The binder covers a largely helical face of a bacterial YbaB/EbfC family DNA-binding protein, along with the nonpolar tail that ends its chain. The binder is an antibody Fv, numbered sequentially along each chain rather than by an antibody scheme. All structures and binding outcomes here are computed predictions, and none comes from an experiment.

Target: MAGIFDTLKQLSELRKQAAQFQKLLLNKIVEVSSPGNEIKIKVNGKMEILNLEFSPEVLKPEKKEYLERLFIKTWANAQKEVEKLIRKEIKMQLPNIPF

Starting design: VH: EVQLVQSGAEVKKPGASVKVSCKASGYTFTDYWMHWVRQAPGQGLEWIGGIDPKNGKTFYRRKFQGRVTMTADTSTSTVYMELSSLRSEDTAVYYCARTHDYSIFALGYWGQGTLVTVSS VL: DVQVTQSPSSLSASVGDRVTITCRSSQSFLGVPPHLLLSWYLHKPGKAPQLLIYEGSTLESGVPDRFSGSGSGTDFTLTISSLQPEDFATYYCQQVDLGTSTFGQGTKVEIK

Folding the sequences together gives this model.
Amino acid sequence: MAGIFDTLKQLSELRKQAAQFQKLLLNKIVEVSSPGNEIKIKVNGKMEILNLEFSPEVLKPEKKEYLERLFIKTWANAQKEVEKLIRKEIKMQLPNIPF
Amino acid sequence: EVQLVQSGAEVKKPGASVKVSCKASGYTFTDYWMHWVRQAPGQGLEWIGGIDPKNGKTFYRRKFQGRVTMTADTSTSTVYMELSSLRSEDTAVYYCARTHDYSIFALGYWGQGTLVTVSS
Amino acid sequence: DVQVTQSPSSLSASVGDRVTITCRSSQSFLGVPPHLLLSWYLHKPGKAPQLLIYEGSTLESGVPDRFSGSGSGTDFTLTISSLQPEDFATYYCQQVDLGTSTFGQGTKVEIK
């Protein structure tokens, strides 16, 4: 039977492990490009965009709607890749991170 | 085909212990955590805890800490949940459930349930 | 422990109706997107619970496409676009967070 001090220590250790996991995700990088490299998105495991590049060819006024659609698609792909990375990291870290 | 087959119904007196088994088949037993969930009469689902059969690591909901023990026997592909110091409010159907193939946060496969009745 | 609140607690509906159930979850201590931690289940008396939706919106294999999940932040919705006779059941959302898994209180969908 765990005492109150053992329970508080266990909770403290869980929070430490969660903070370490979040720090690990910050350092994991995914780079996703649209076809033809018209958009490049660099994003970390916490879903933070670190760099965003557009080719000059999509920065023309007549390309506005095309660029908007392409960005939405490219960002969705980047999110999917980050989610794959998160699942992989959770699986690799599972012995040290509670469920 | 993934199957989880649980042991039969139990009737216990207050203060006793119960041990429910969950025999797994149709997959690599050590690749997935096994969880236990119960439903008391007229109540919702309540998560109890889980076990990693690969190494025996367990994690229990705080309310059950000190009263529950989960074990795994890799030679028989069977997980056990033992609940001690039984009270009438422990009367429930107890389910084992395996994590989903693609999401470790979801419970994709369930046993048929085991009714545990605690009465004087 | 994490609190997960479902609404409504019960509802009455007819076959063919559109049914919407909501779940408010807690923020995750793991810092991952909240939808990765949220699942929906169907439960009938005398039967095991059945997974319907995982990761907030992904339909489980073999589940009819009249079921859909959506949401953002900590607010999630299960929708049944056209209720069928076999859909009268109790529905649960589930959230996982730091060392715990928590089910909502349940929503009983009854025939009108």

In the starting model, target F99 sits among heavy-chain H35, W47 and F105 and light-chain V96 and S101. Other nonpolar side chains cover target L14, I86 and I90, while target E83 and R87 provide polar anchors.

## Candidate 1

The changes are heavy-chain H35Y and light-chain L36T. The histidine lies against target F99, and the leucine against target E83 and I86. With this pair, the binder is predicted to grip the target worse, so the starting design stays. The candidate cannot be placed reliably. Tyrosine may crowd target F99, or threonine may cover the helix less well.

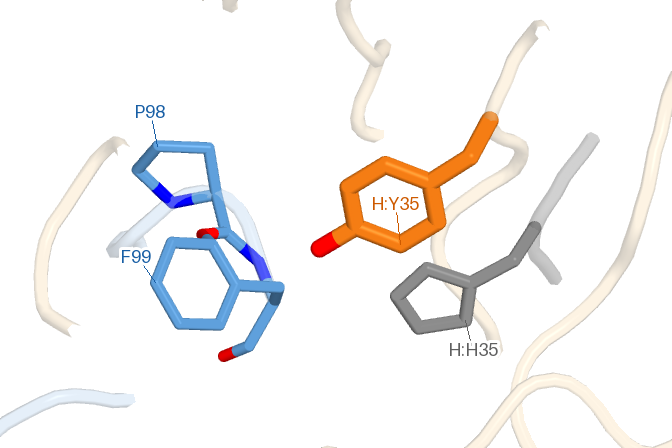
Heavy-chain H35Y beside target P98 and F99, with the old side chain gray, the new one orange and target residues blue. Each close-up shows one of several predicted models, with close polar atoms joined by dashes; the text follows the consensus of the predictions, so the two can differ.

## Candidate 2

Heavy-chain K57F replaces a lysine that grazes target N96, and light-chain L98I reshapes a leucine resting on target L14 and R15. If the binder takes on both, its predicted engagement will likely be preserved, and neither is carried forward. The phenylalanine meets target Q10 and P98, and the isoleucine target L14, A18 and F99. These new contacts bring no clear advantage.

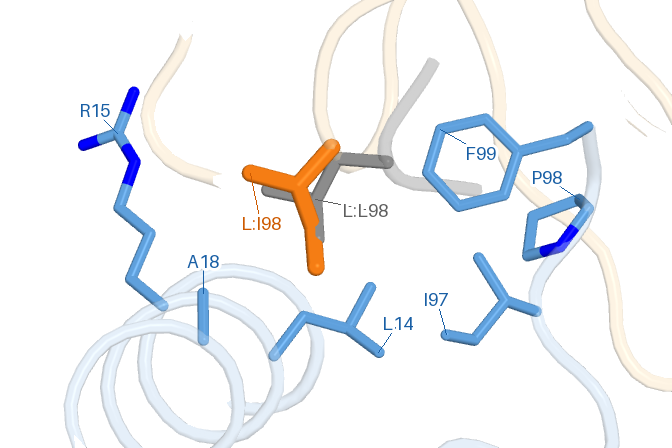
Light-chain L98I among target L14, R15, A18 and F99.

## Candidate 3

Heavy-chain Y102R and light-chain G99E add charges. The tyrosine only brushes target R87, and the glycine target P98 and F99. The thing to know about this pair is that it weakens the modelled interaction, so it is dropped. No dependable pose emerges, but arginine could repel target R87, and glutamate may suit the nonpolar tail poorly.

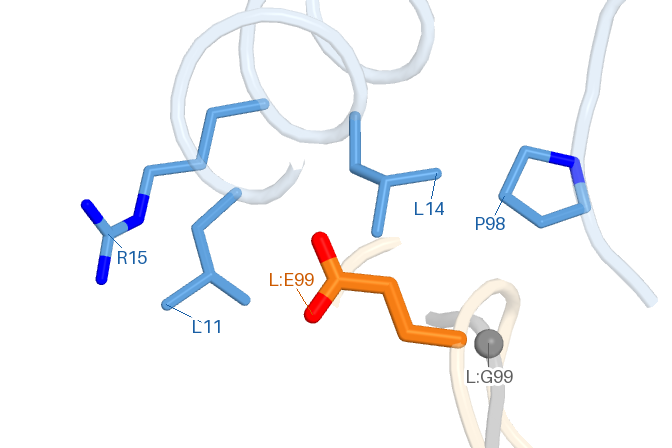
Light-chain G99E laid onto the earlier design's pose, near target L11, L14, R15 and P98.

## Candidate 4

Heavy-chain Y102W enlarges the ring at the edge of target R87, while light-chain E55M replaces that arginine's salt-bridge partner. With these changes, the computed hold on the target loosens, and both are set aside. The new contacts are uncertain. Methionine cannot form a salt bridge, which is a plausible cost, though the tryptophan may also contribute.

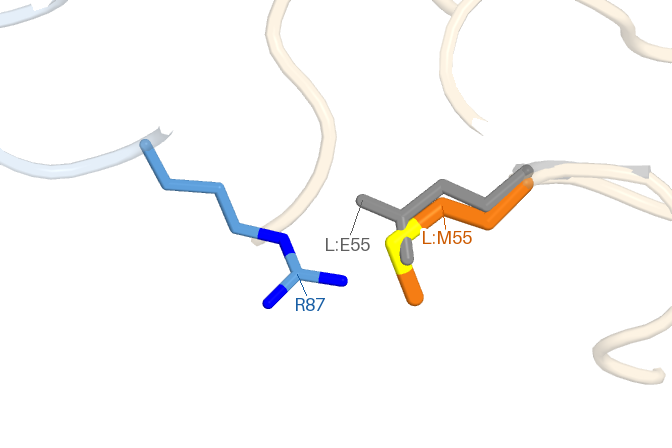
Light-chain E55M laid onto the earlier design's pose, beside target R87.

## Candidate 5

Heavy-chain I104L alters a side chain lying on target I90, and light-chain L30E replaces one that skims target F21 and Q22. With both in place, the binder is predicted to underperform the best design so far by a wide margin, and neither is kept. Its position on the target is unresolved. A charge beside target F21 may be costly, as may different branching against target I90.

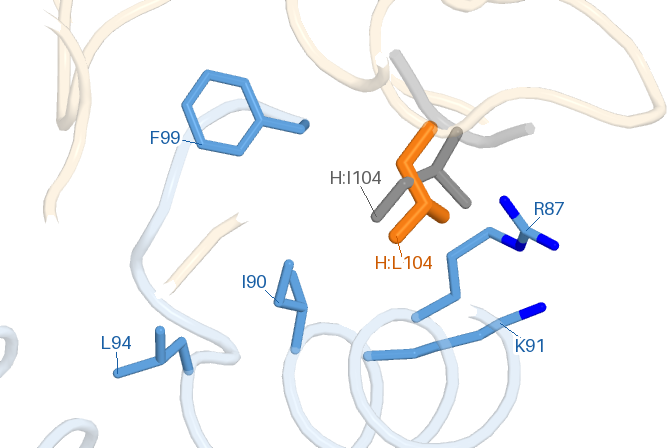
Heavy-chain I104L near target R87, I90, L94 and F99.

## Candidate 6

The changes are light-chain F29L and T100S. The phenylalanine hydrogen-bonds through its backbone to target Q22, and the threonine hardly reaches target F99. With this pair, the binder is predicted to grip the target better, and it becomes the best design so far.

Leucine keeps the backbone bond, and serine makes no lasting contact. Light-chain L30 now settles against target F21 and F99, while light-chain L98 trades target R15 for I97. The benefit may therefore come from how the neighbouring residues sit, though neither change can be credited alone.

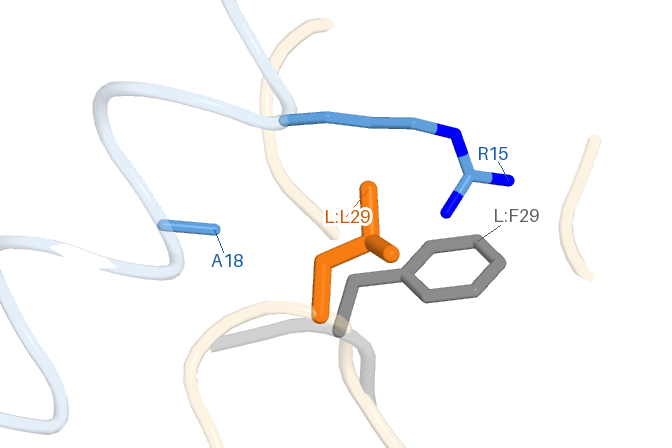
Light-chain F29L beside target R15 and A18.

## Candidate 7

Heavy-chain I104P replaces an isoleucine now resting on target F99, and light-chain H35S replaces a histidine hydrogen-bonded to target E83. If the binder takes on both, its engagement is expected to be impaired, so they are dropped. Each new residue only grazes its partner, and light-chain L30 and L98 lose their packing on target F99. Serine is probably too short for the bond, and proline may distort its loop.

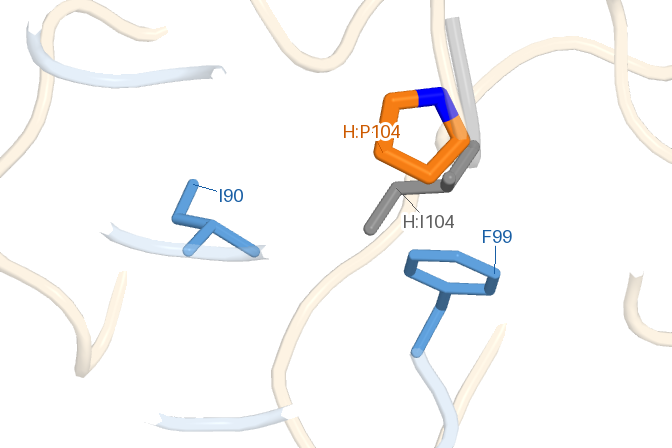
Heavy-chain I104P beside target I90 and F99.

## Candidate 8

Heavy-chain W33F shrinks a ring lying on target I97 and P98, while light-chain G31E replaces a glycine in faint contact with target Q22 and K46. Together they weaken the predicted interaction and are not kept. Glutamate meets target Q22 and forms a salt bridge with K46, but phenylalanine merely brushes the tail, and heavy-chain F59 comes away from target Q10 and L14. The lost packing seems to outweigh the new charge pair.

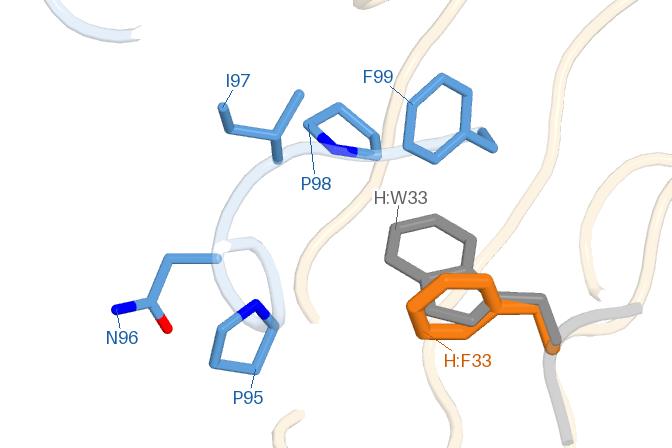
Heavy-chain W33F alongside target P95 through F99.

## Candidate 9

Light-chain L30A trims the leucine against target F21 and F99. Light-chain G99L replaces a glycine that skims target L14 and I97 through F99. With these changes, the modelled hold loosens sharply, and both are discarded. No trustworthy pose is available, but alanine may leave a gap by the target's rings, while leucine may not fit where glycine does.

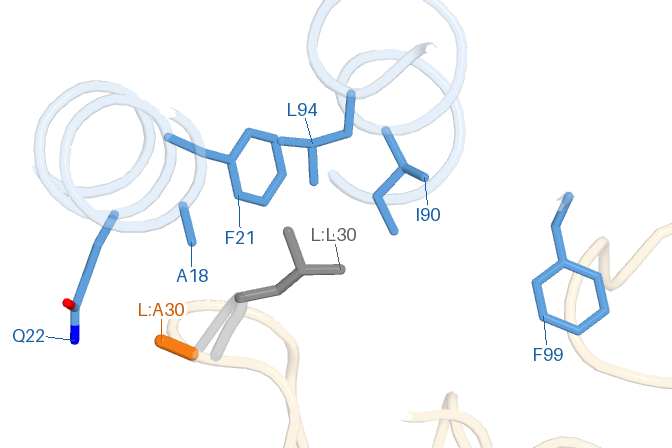
Light-chain L30A among target F21, Q22, L94 and F99.

## Candidate 10

Heavy-chain W33N replaces the ring on target I97 and P98, and light-chain L30F enlarges the leucine on target F21 and F99. With both in place, the modelled binder appears to underperform the best design so far, which stands. Asparagine retains only target P98, while phenylalanine keeps target F99 and exchanges F21 for L94. Reduced cover of target I97 or F21 could explain the decline.

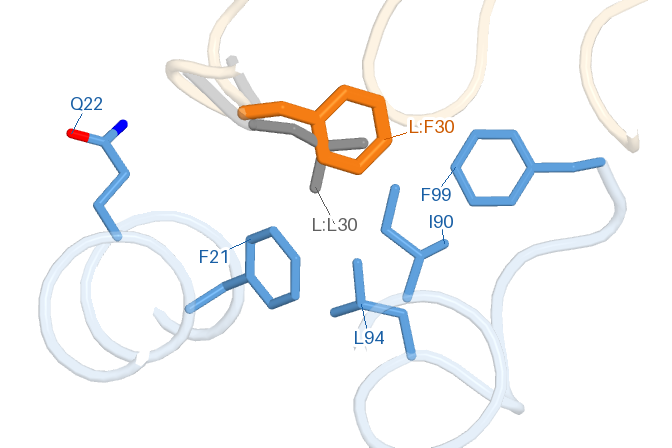
Light-chain L30F near target F21, I90, L94 and F99.

## Candidate 11

Heavy-chain W33F now accompanies the reversion light-chain L29F. The tryptophan covers target I97 and P98, and the leucine's backbone bonds to target Q22. With this pair, the binder is predicted to grip the target worse, so neither is adopted. The backbone bond survives, but heavy-chain F33 scarcely reaches the tail, and target F99 loses packing from heavy-chain I104 and light-chain L30 and L98. A looser enclosure of that ring is the likely cost.

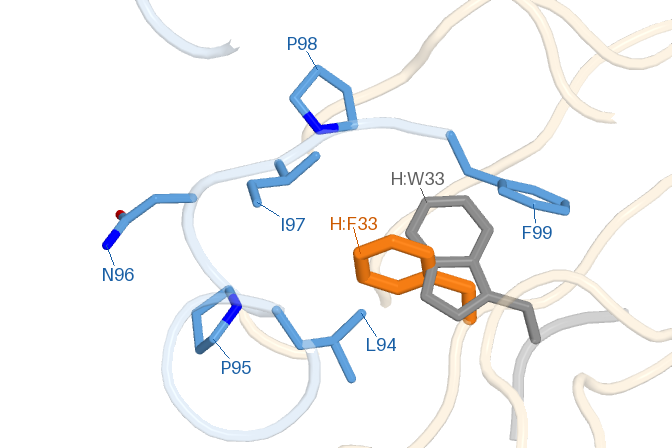
Heavy-chain W33F alongside target L94 through F99.

## Candidate 12

Heavy-chain F59V removes a ring spanning target Q10, L14, I97 and P98. Light-chain L30I moves the branch of the side chain on target F21 and F99. If the binder takes on both, its computed engagement will likely be impaired, and they are left behind. Valine keeps only target P98, and isoleucine just brushes target A18, F21 and Q22. Both seem to lack the reach of the residues they replace.

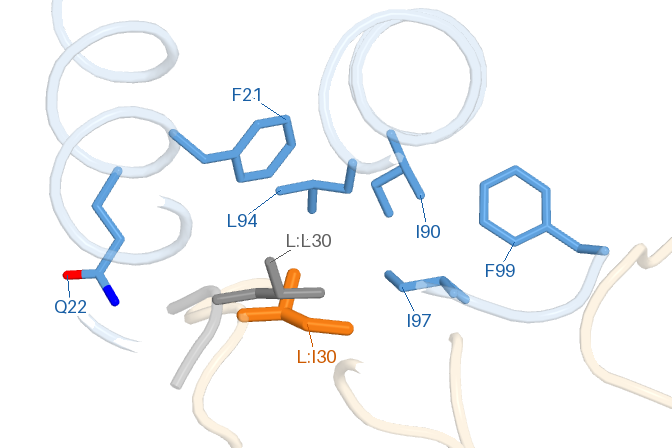
Light-chain L30I near target F21, Q22 and F99.

## Candidate 13

Heavy-chain W33K replaces the ring on target I97 and P98, and light-chain L98I alters the leucine on target L14, A18, I97 and F99. The thing to know about this pair is that it strengthens the predicted interaction, so both are carried forward.

Lysine hydrogen-bonds to the backbone of target I97 and F99 and lies against F99, while isoleucine keeps the leucine's partners. A long, flexible hydrogen-bond donor plausibly suits the tail's backbone oxygens, although the lysine is not tested alone.

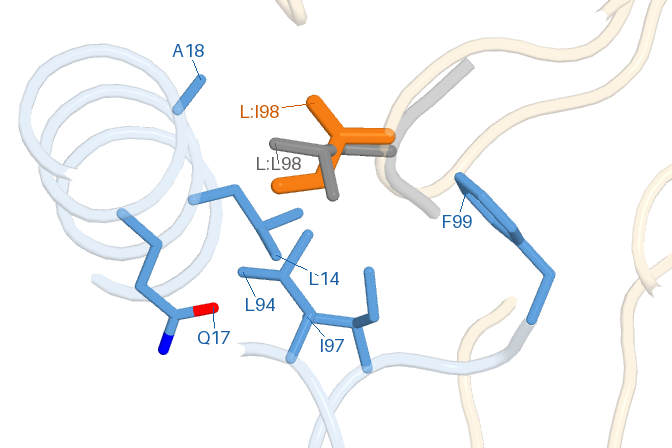
Light-chain L98I among target L14, A18, I97 and F99.

## Candidate 14

Heavy-chain D52L replaces an aspartate that grazes target P95, and light-chain V96G removes a side chain touching target F99. With these changes, the predicted hold tightens, giving a new best design so far.

Leucine rests on target L94, and glycine has no persistent contact. Heavy-chain N55 gains a hydrogen bond to the backbone of target P95, and light-chain G99 bonds backbone to backbone with target P98, though heavy-chain K33 loses its bond to target I97. Added nonpolar cover and extra room may together let the tail settle differently.

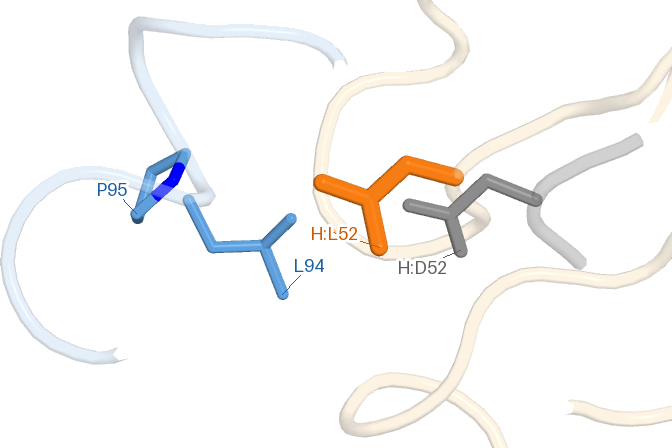
Heavy-chain D52L beside target L94 and P95.

## Candidate 15

Heavy-chain L52M and F59R replace residues lying on target L94 and P98, respectively. With both in place, the binder is expected to underperform the best design so far, and neither is kept. Methionine only skims the tail, while arginine hydrogen-bonds to target Q10 and lies against Q10, L14 and F99.

Some contacts form elsewhere, including the bond from heavy-chain K33 to target I97. However, heavy-chain N55 loses its bond to target P95, and heavy-chain I104 and F105 come off target F99. Those losses probably matter more.

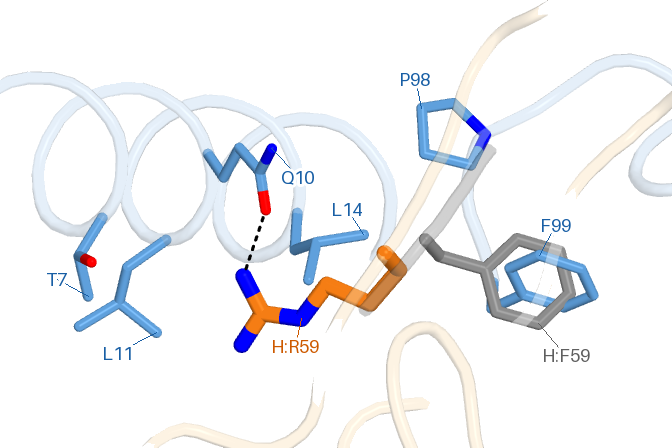
Heavy-chain F59R near target Q10, L14, P98 and F99.

## Candidate 16

Heavy-chain K33F replaces the lysine bonded to the backbone of target F99, and light-chain G31Y replaces the glycine that brushes target Q22 and K46. With this pair, the binder is predicted to grip the target far worse, and both are rejected. The candidate has no reliable placement. Phenylalanine cannot supply the lysine's hydrogen bond, and tyrosine may crowd or strain its loop.

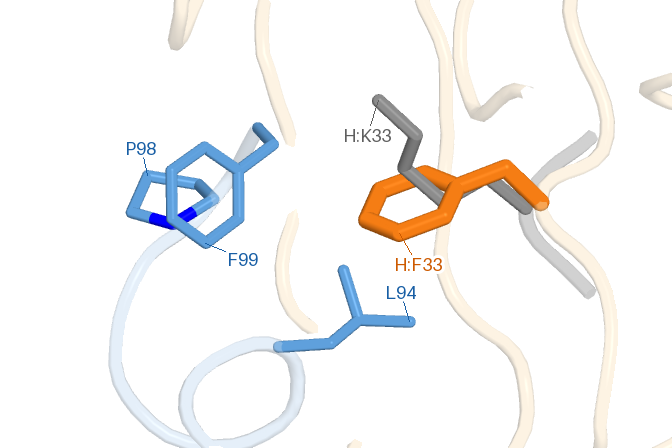
Heavy-chain K33F laid onto the earlier design's pose, near target L94, P98 and F99.

## The resulting design

Candidate 14 is the best overall, with predicted binding far better than the starting design's and a confidently modelled interface. It carries heavy-chain W33K and D52L and light-chain F29L, V96G, L98I and T100S.

Final design: VH: EVQLVQSGAEVKKPGASVKVSCKASGYTFTDYKMHWVRQAPGQGLEWIGGILPKNGKTFYRRKFQGRVTMTADTSTSTVYMELSSLRSEDTAVYYCARTHDYSIFALGYWGQGTLVTVSS VL: DVQVTQSPSSLSASVGDRVTITCRSSQSLLGVPPHLLLSWYLHKPGKAPQLLIYEGSTLESGVPDRFSGSGSGTDFTLTISSLQPEDFATYYCQQGDIGSSTFGQGTKVEIK

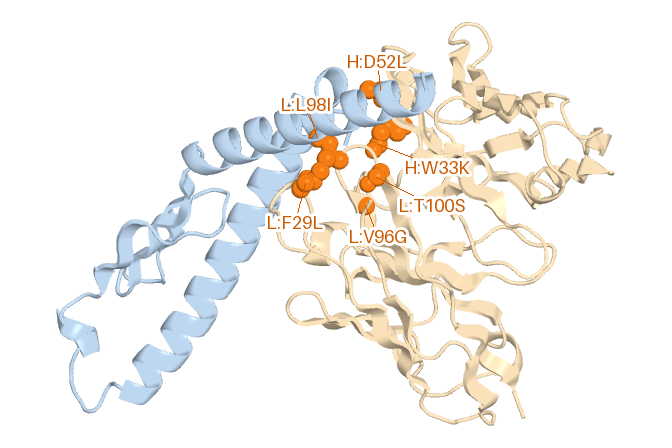
The whole final complex, with the target pale blue, the binder pale orange and side chains that differ from the start as orange spheres.

## What the target wants

The predictions favor a binder that surrounds the tail's nonpolar side chains and hydrogen-bonds to its backbone. Heavy-chain I104 and F105 and light-chain L30 enclose target F99, while heavy-chain L52 and F59 cover target L94 and P98. The backbone bonds come from polar heavy-chain K33 and N55 and the main chain of light-chain G99.

On the helices, they favor aliphatic side chains, with light-chain I98 on target L14 and A18, and light-chain V32, P33 and L36 on target I86. Light-chain H35 and acidic E55 pair with target E83 and R87, and the backbone of light-chain L29 with target Q22.

Because the changes come in pairs, lessons about single positions are inferences. The predictions argue against removing those polar anchors, replacing light-chain L30 or heavy-chain F59, enlarging light-chain G31 or G99, or putting phenylalanine or asparagine at heavy-chain position 33. They also disfavor gaining a salt bridge or hydrogen bond at the rim while giving up packing on the tail.